# Mutating a minibinder against a YecA family protein

The target is a YecA family protein from Paraferrimonas, and the sequence used here may be a single domain of it.

Target sequence: MSLSATIQLEQIQQALRDAEIGMHPVELQAVVTGLIAGGVTLDERGWRRPFYELVNDGQKLPEEIYRKAQALYREAAAALSEGEMNFNLLLPEDDDASLAQRLEALSLWTQGFLTAIAMVQPELNKAPADLKEMIEDLGAIVQVDQDVEDNDDNEHAYTELSEYVKLVVISCFAEYGNSASENNTNPTIH

The binder is a 63-residue miniprotein with three helices.

Starting sequence: SKSELAKRFRELVIKSIKFWLRRKDSEEREELLKKADEYIDKYENGEITLAELLRFVRDEILR

Here is the predicted structure of the unmutated complex.
Amino acid sequence: MSLSATIQLEQIQQALRDAEIGMHPVELQAVVTGLIAGGVTLDERGWRRPFYELVNDGQKLPEEIYRKAQALYREAAAALSEGEMNFNLLLPEDDDASLAQRLEALSLWTQGFLTAIAMVQPELNKAPADLKEMIEDLGAIVQVDQDVEDNDDNEHAYTELSEYVKLVVISCFAEYGNSASENNTNPTIH
Amino acid sequence: SKSELAKRFRELVIKSIKFWLRRKDSEEREELLKKADEYIDKYENGEITLAELLRFVRDEILR
């Protein structure tokens, strides 16, 4: 049974507070997604060391946070590997967060993704021209002004930007995503 | 403004589509880009939703 984004984020937030880790709960999915899109081996081990480096200075996380990260990792790896835009960003819902809070979450999500993919993909700066521009667009989204009017136009803009981030994530995975060595992950990188 | 954002979104979507079509021959690529322009026009005119535009991308571009 899948939990709503609100419930998942609340549980992650509580676990992070209990561990005194000062990251926004959306960053947990963003980091594992960036590692996957950057080409880590899609098994139970290959993502862990870069993950700990990014989120806890290389130190292991408390069990509760690790289990949540592992679940998000498995879900993202499966969704991205299946294609067809099955992957979705784990972001606060509009019923539960102001537009400013959602823009902040989107900015932090995007930053976490970029940091993670850059850490594990040494050839990111040599991406095909259109993909390189798409990755640069994510840098601009990180910088988006969060202090905006709460109106229909800005709600539509938020939705458009979040869907674009999703397209860039999927495109990065298509370019750099790794097959588990001999075990049926499909993207071939040349 | 809304106008500036709308210009950015079309540009962003087309950029994504060009990336995905890079392996297609030039004739097929041109046909799909023309179709993409038509779908984006309809989206901007309110004739289709964002979800319908993204379904076109999923079904015709990303496959």

The site is mostly helical. It mixes acidic target residues, including D130, E133, D137, E160 and E175, with hydrophobic ones such as L131, M134, Y164 and I170, and is flanked by a loop carrying E84 and M85. The binder meets it mainly through helices 1 and 3.

All structures and binding effects described here are inferred by computation, not observed in experiments. Each design mutates the reference, meaning the best design so far, and is compared with it. The starting sequence is the first reference.

## Design 1: F9→R

In binder helix 1, F9 rests against the target's E160. Replacing it with arginine brings a large predicted loss, and the complex can no longer be modelled with confidence. Although arginine could in principle pair with glutamate, the flat, nonpolar ring probably provides a fit that a flexible, charged side chain cannot.

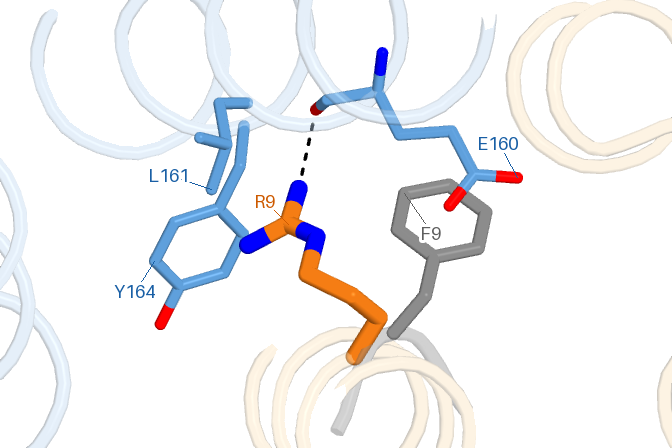
F9→R near target E160, L161 and Y164, with the old side chain in gray, the new one in orange and target residues in blue. Here and below, any dashes link polar atoms that lie close in one sampled model; the description keeps to bonds found in a majority of the models.

## Design 2: F9→L/K15→P

Alongside F9 and its contact with target E160, this design changes K15 in the same helix. The lysine lies against target D130, E133 and M134 and forms salt bridges to E133 and D137.

The pair is far inferior by the score and yields no reliable binding geometry. Proline removes the charge and tends to disrupt helices, while leucine lacks the aromatic ring. Either could be responsible.

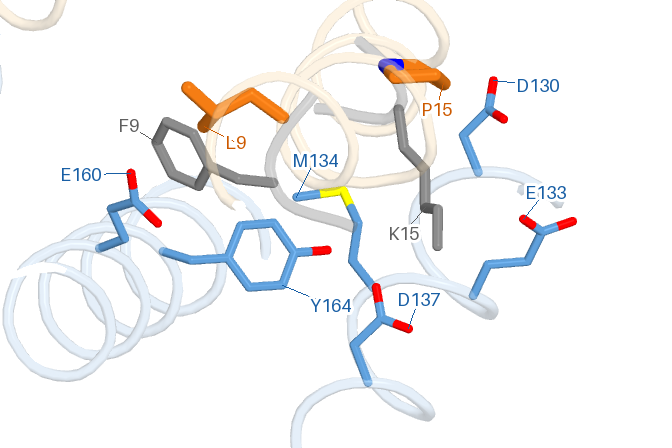
F9→L/K15→P, laid onto the reference pose, with target D130, E133, M134, D137, E160 and Y164.

## Design 3: L12→D

The binder's L12, in helix 1, sits against target D137 and Y164. Aspartate here is expected to hurt badly, and the binder's placement becomes uncertain. The likely cause is that a negative charge now faces D137, while Y164 loses a nonpolar partner.

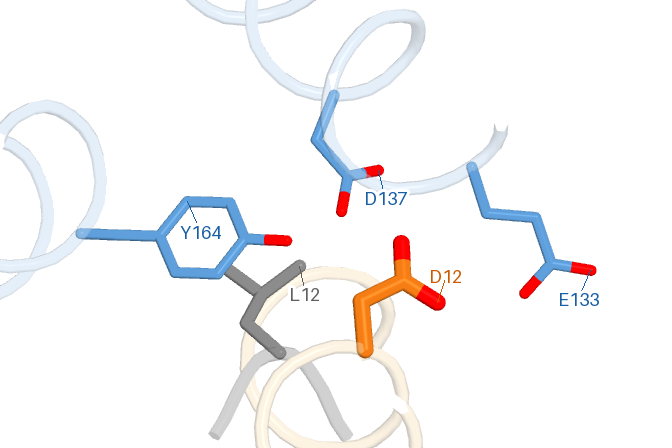
L12→D beside target E133, D137 and Y164.

## Design 4: K15→R/R63→Q

K15 forms the binder's salt bridges to target E133 and D137, whereas the terminal R63 has no lasting contact with the target. The result is a large predicted gain, and this design becomes the reference.

R15 keeps the same bridges and the same contacts with target D130, E133 and M134, and Q63 also stays free, so the contacts do not explain the gain. Arginine's broad guanidinium group may engage the acids better, but the two mutations are never tested apart.

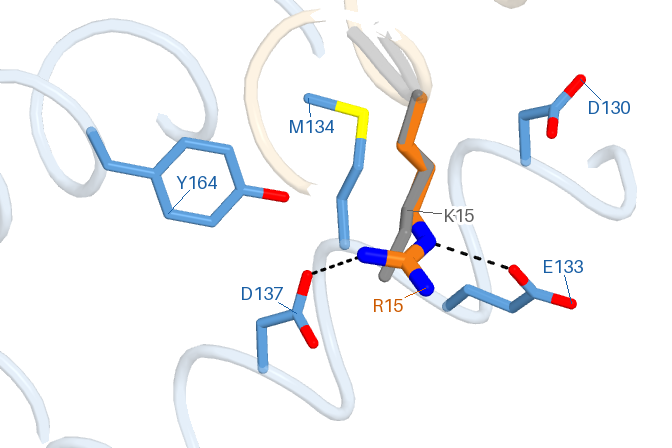
K15→R among target D130, E133, M134, D137 and Y164.

## Design 5: V57→R/R58→I

In binder helix 3, V57 only grazes target L167, and R58 leans on the target's E84 and M85. This design is far inferior by the score, with no dependable model of the complex. It puts a charge near a leucine and removes one from beside a glutamate, and either could account for the result.

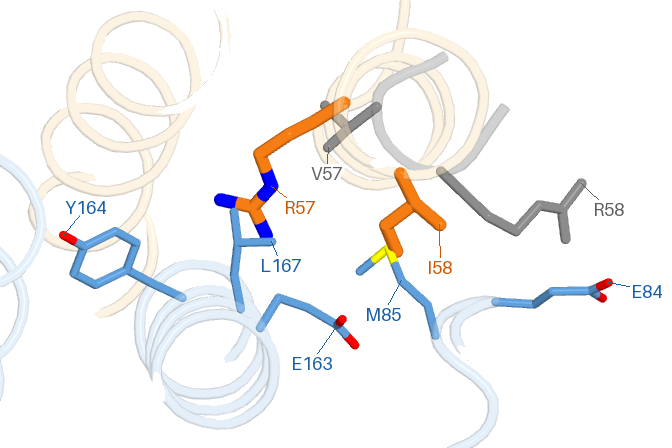
V57→R/R58→I, laid onto the reference pose, with target E84, M85, E163, Y164 and L167.

## Design 6: W20→E

W20, in binder helix 1, covers target I170, S171 and A174 and hydrogen bonds to S171. A large loss is predicted for glutamate.

E20 keeps the hydrogen bond but not the ring's packing, and binder F19 picks up target D130. A plausible cause is the new negative charge, which is poorly suited to a largely nonpolar patch on an acidic surface.

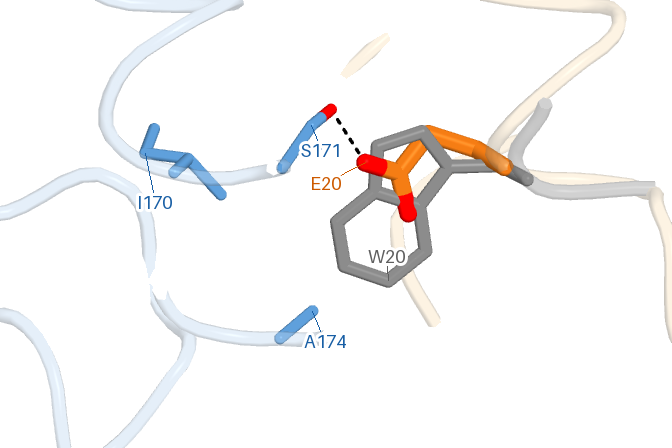
W20→E facing target I170, S171 and A174.

## Design 7: S3→W/L12→V

Near the start of binder helix 1, S3 just brushes target L161, while L12 contacts target D137 and Y164. The score is essentially unchanged, and neither mutation is kept.

W3 spreads over target L103, V148, N154, A157, Y158 and L161. The smaller V12 holds Y164 but loses D137, which binder L5 now touches. A gain at one position may offset a loss at the other, or both may matter little.

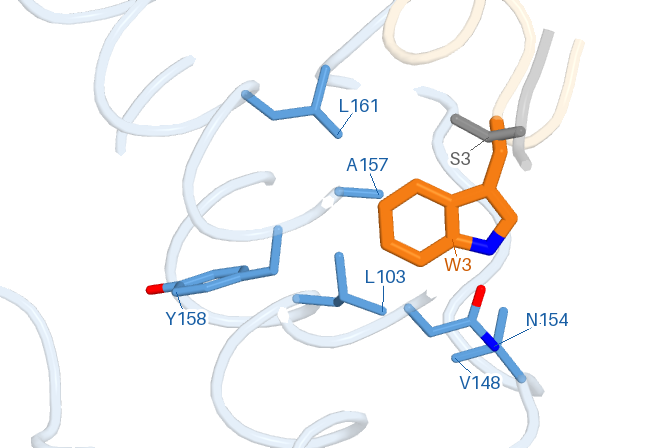
S3→W with target L103, V148, N154, A157, Y158 and L161.

## Design 8: F9→Y/R58→A

Binder F9 contacts target E160, and binder R58 contacts target E84 and M85. Together these mutations are expected to hurt severely, and the prediction settles on no trustworthy arrangement. Tyrosine adds a hydroxyl that may not fit, and alanine cannot reach as far toward the loop as arginine. Their effects cannot be separated.

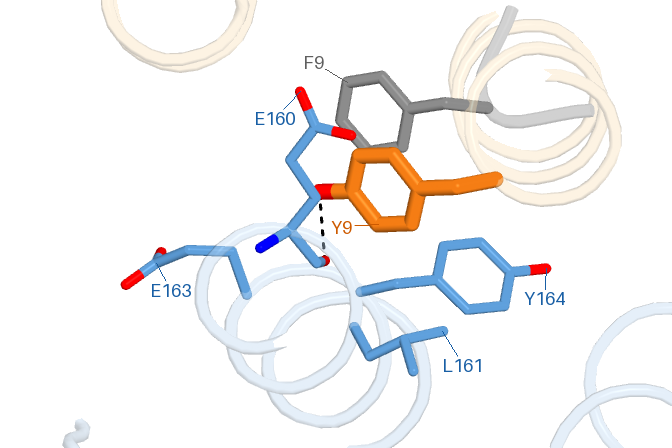
F9→Y near target E160, L161, E163 and Y164.

## Design 9: L50→R

L50, in binder helix 3, lies against target T159 and E160. Arginine makes the design far inferior by the score.

R50 retains both contacts and adds a hydrogen bond to target H156, while binder Y43 loses its packing with that histidine. Arginine may crowd its neighbour, or be costly to bury where leucine sits easily. An added hydrogen bond does not guarantee a predicted gain.

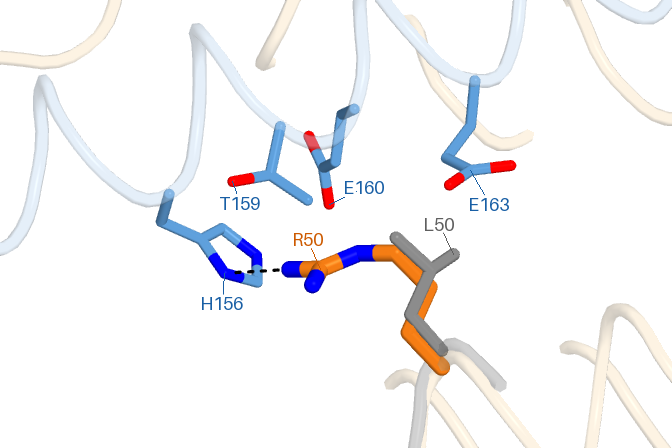
L50→R beside target H156, T159, E160 and E163.

## Design 10: L12→E/F19→W

Both positions are in binder helix 1, where L12 meets target D137 and Y164, and F19 nestles against target P128, L131 and S171. The predicted loss is large, and the binding mode is left unresolved. As with aspartate at position 12, repulsion from D137 is a likely cause. The bulkier tryptophan may contribute, but it is not tested alone.

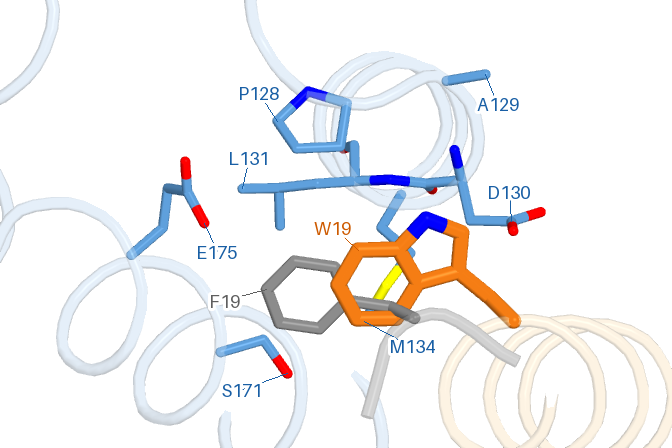
F19→W, laid onto the reference pose, with target P128, D130, L131, M134, S171 and E175.

## Design 11: F9→V

This time the binder's F9, next to target E160, becomes a small, branched hydrophobic residue. Valine is expected to hurt greatly, and again no convincing complex emerges. Being nonpolar is apparently not enough. The ring's size and shape probably matter, whether for the interface or for the binder's own fold.

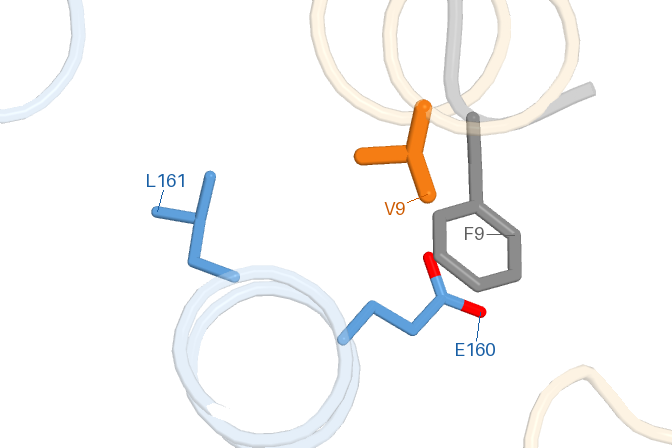
F9→V near target E160 and L161.

## Design 12: L54→I/L62→M

L54 in binder helix 3 touches target E163, and L62 in the binder's tail touches target M85 and L167. Neither gain nor loss is predicted, so the reference stays.

I54 contacts target M85 instead, M62 keeps M85 and trades L167 for I170, and binder R58 loses target E84. These conservative swaps seem to rearrange the packing without improving it.

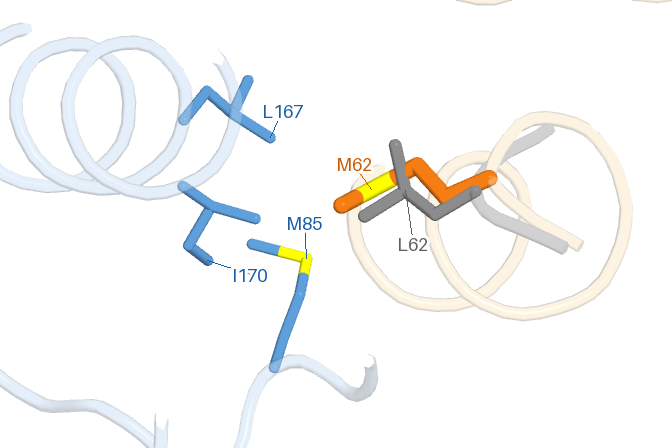
L62→M with target M85, L167 and I170.

## Design 13: V13→M

V13, in binder helix 1, makes only glancing contact with target Y164. The methionine design is superior by the score and becomes the reference.

M13 reaches target L167, and binder F19 gains a contact with target M134. The longer, flexible side chain probably fills hydrophobic space that valine leaves open.

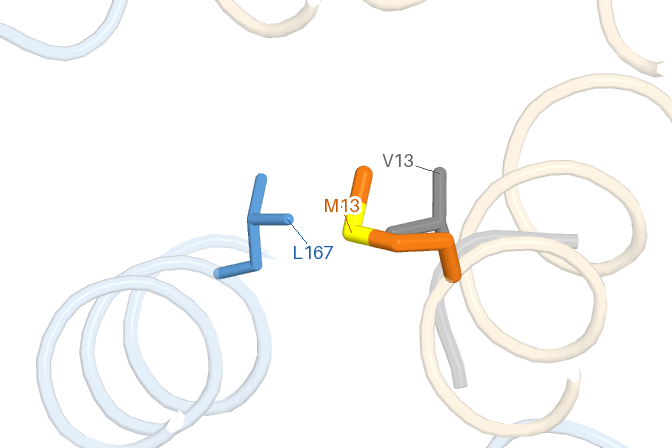
V13→M beside target L167.

## Design 14: K2→L/L12→M

At the start of binder helix 1, K2 hardly reaches target D153, and further along L12 contacts target D137 and Y164. The combination is expected to help, and both mutations pass into the new reference.

L2 settles against target L103, V144, V148, N154 and A157. M12 keeps the leucine's partners and adds target L161, while binder L5 gains target I141 and V144. The extended hydrophobic contact is the likely reason, though neither mutation can be credited alone.

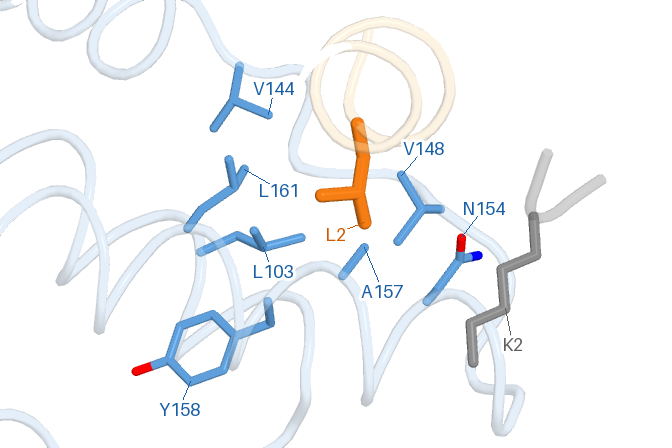
K2→L, with the old binder laid onto the new pose, among target L103, V144, V148, N154, A157, Y158 and L161.

## Design 15: R22→N

R22, in binder helix 1, forms a salt bridge with target E175. With asparagine the score stays about level, and the mutation is not adopted.

N22 only skims target D130, and binder F19 loses target P128. However, binder R23 takes over the bridge to E175, contacts target A174 and hydrogen bonds to its backbone. This neighbour probably compensates.

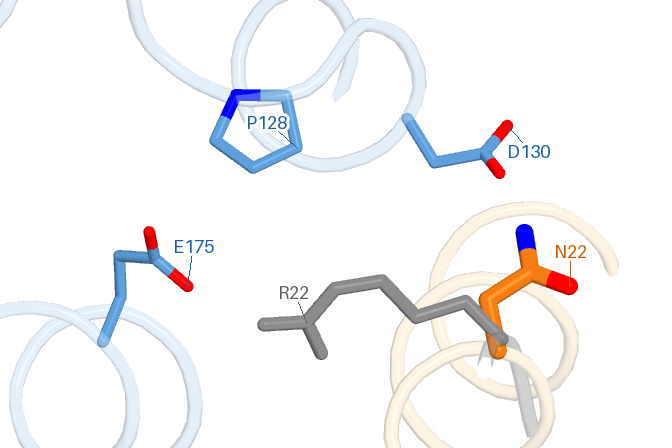
R22→N with target P128, D130 and E175.

## Design 16: W20→N

Binder W20 lies over target I170, S171 and A174, with a hydrogen bond to S171. Asparagine is expected to make little difference, and the reference keeps its tryptophan.

N20 preserves the hydrogen bond but gives up the packing, and binder M12 loses target L161. Glutamate keeps the same bond yet brings a large predicted loss, which suggests that its charge matters more than the missing ring.

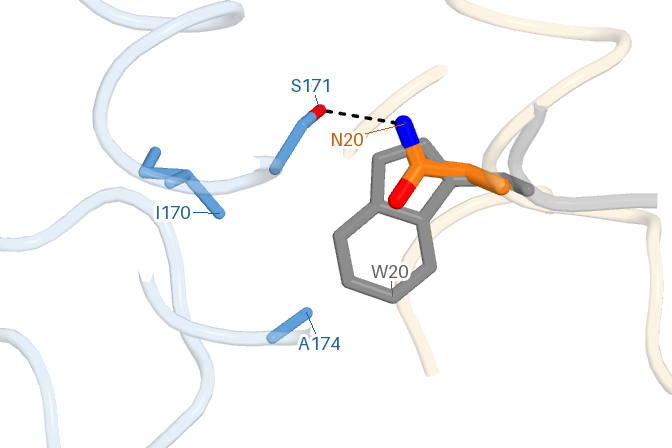
W20→N facing target I170, S171 and A174.

## The final design

Design 14 is the best overall, carrying K2→L/L12→M/V13→M/K15→R/R63→Q. It is far superior to the start by the score, and its interface is predicted with confidence.

Final sequence: SLSELAKRFREMMIRSIKFWLRRKDSEEREELLKKADEYIDKYENGEITLAELLRFVRDEILQ

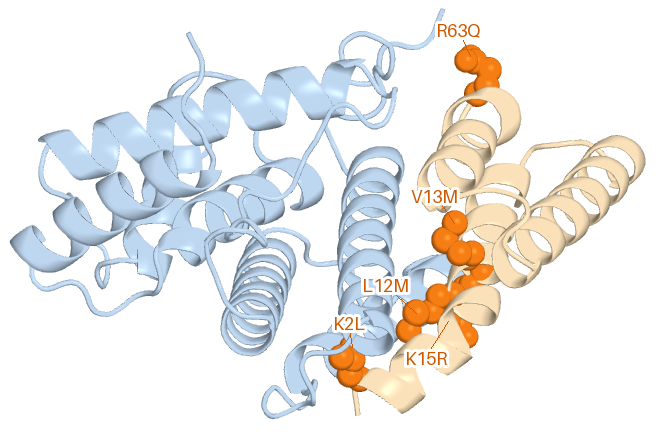
The whole final complex, with the target in pale blue, the binder in pale orange and side chains that differ from the start as orange spheres.

## What this target wants from a binder

The predictions favor a hydrophobic face along binder helix 1. They support phenylalanine at 9 against target E160, methionine at 13 reaching target L167, and a nonpolar residue at 12 against target Y164. Leucine at 2, together with methionine at 12, extends this face toward target L103, V144 and V148. Binder F19 sits against target L131 in the final model, and in helix 3 leucine is preferred to arginine at 50.

Positive charge suits the neighbouring acids, with arginine at binder position 15 bridging target E133 and D137, and R22 or R23 meeting target E175. Position 20 accepts tryptophan or asparagine, both neutral and hydrogen bonded to target S171.

The predictions argue against replacing binder F9 and against acidic residues at 12 or 20. Proline at 15 and removal of R58 also call for caution, although each appears only alongside another mutation.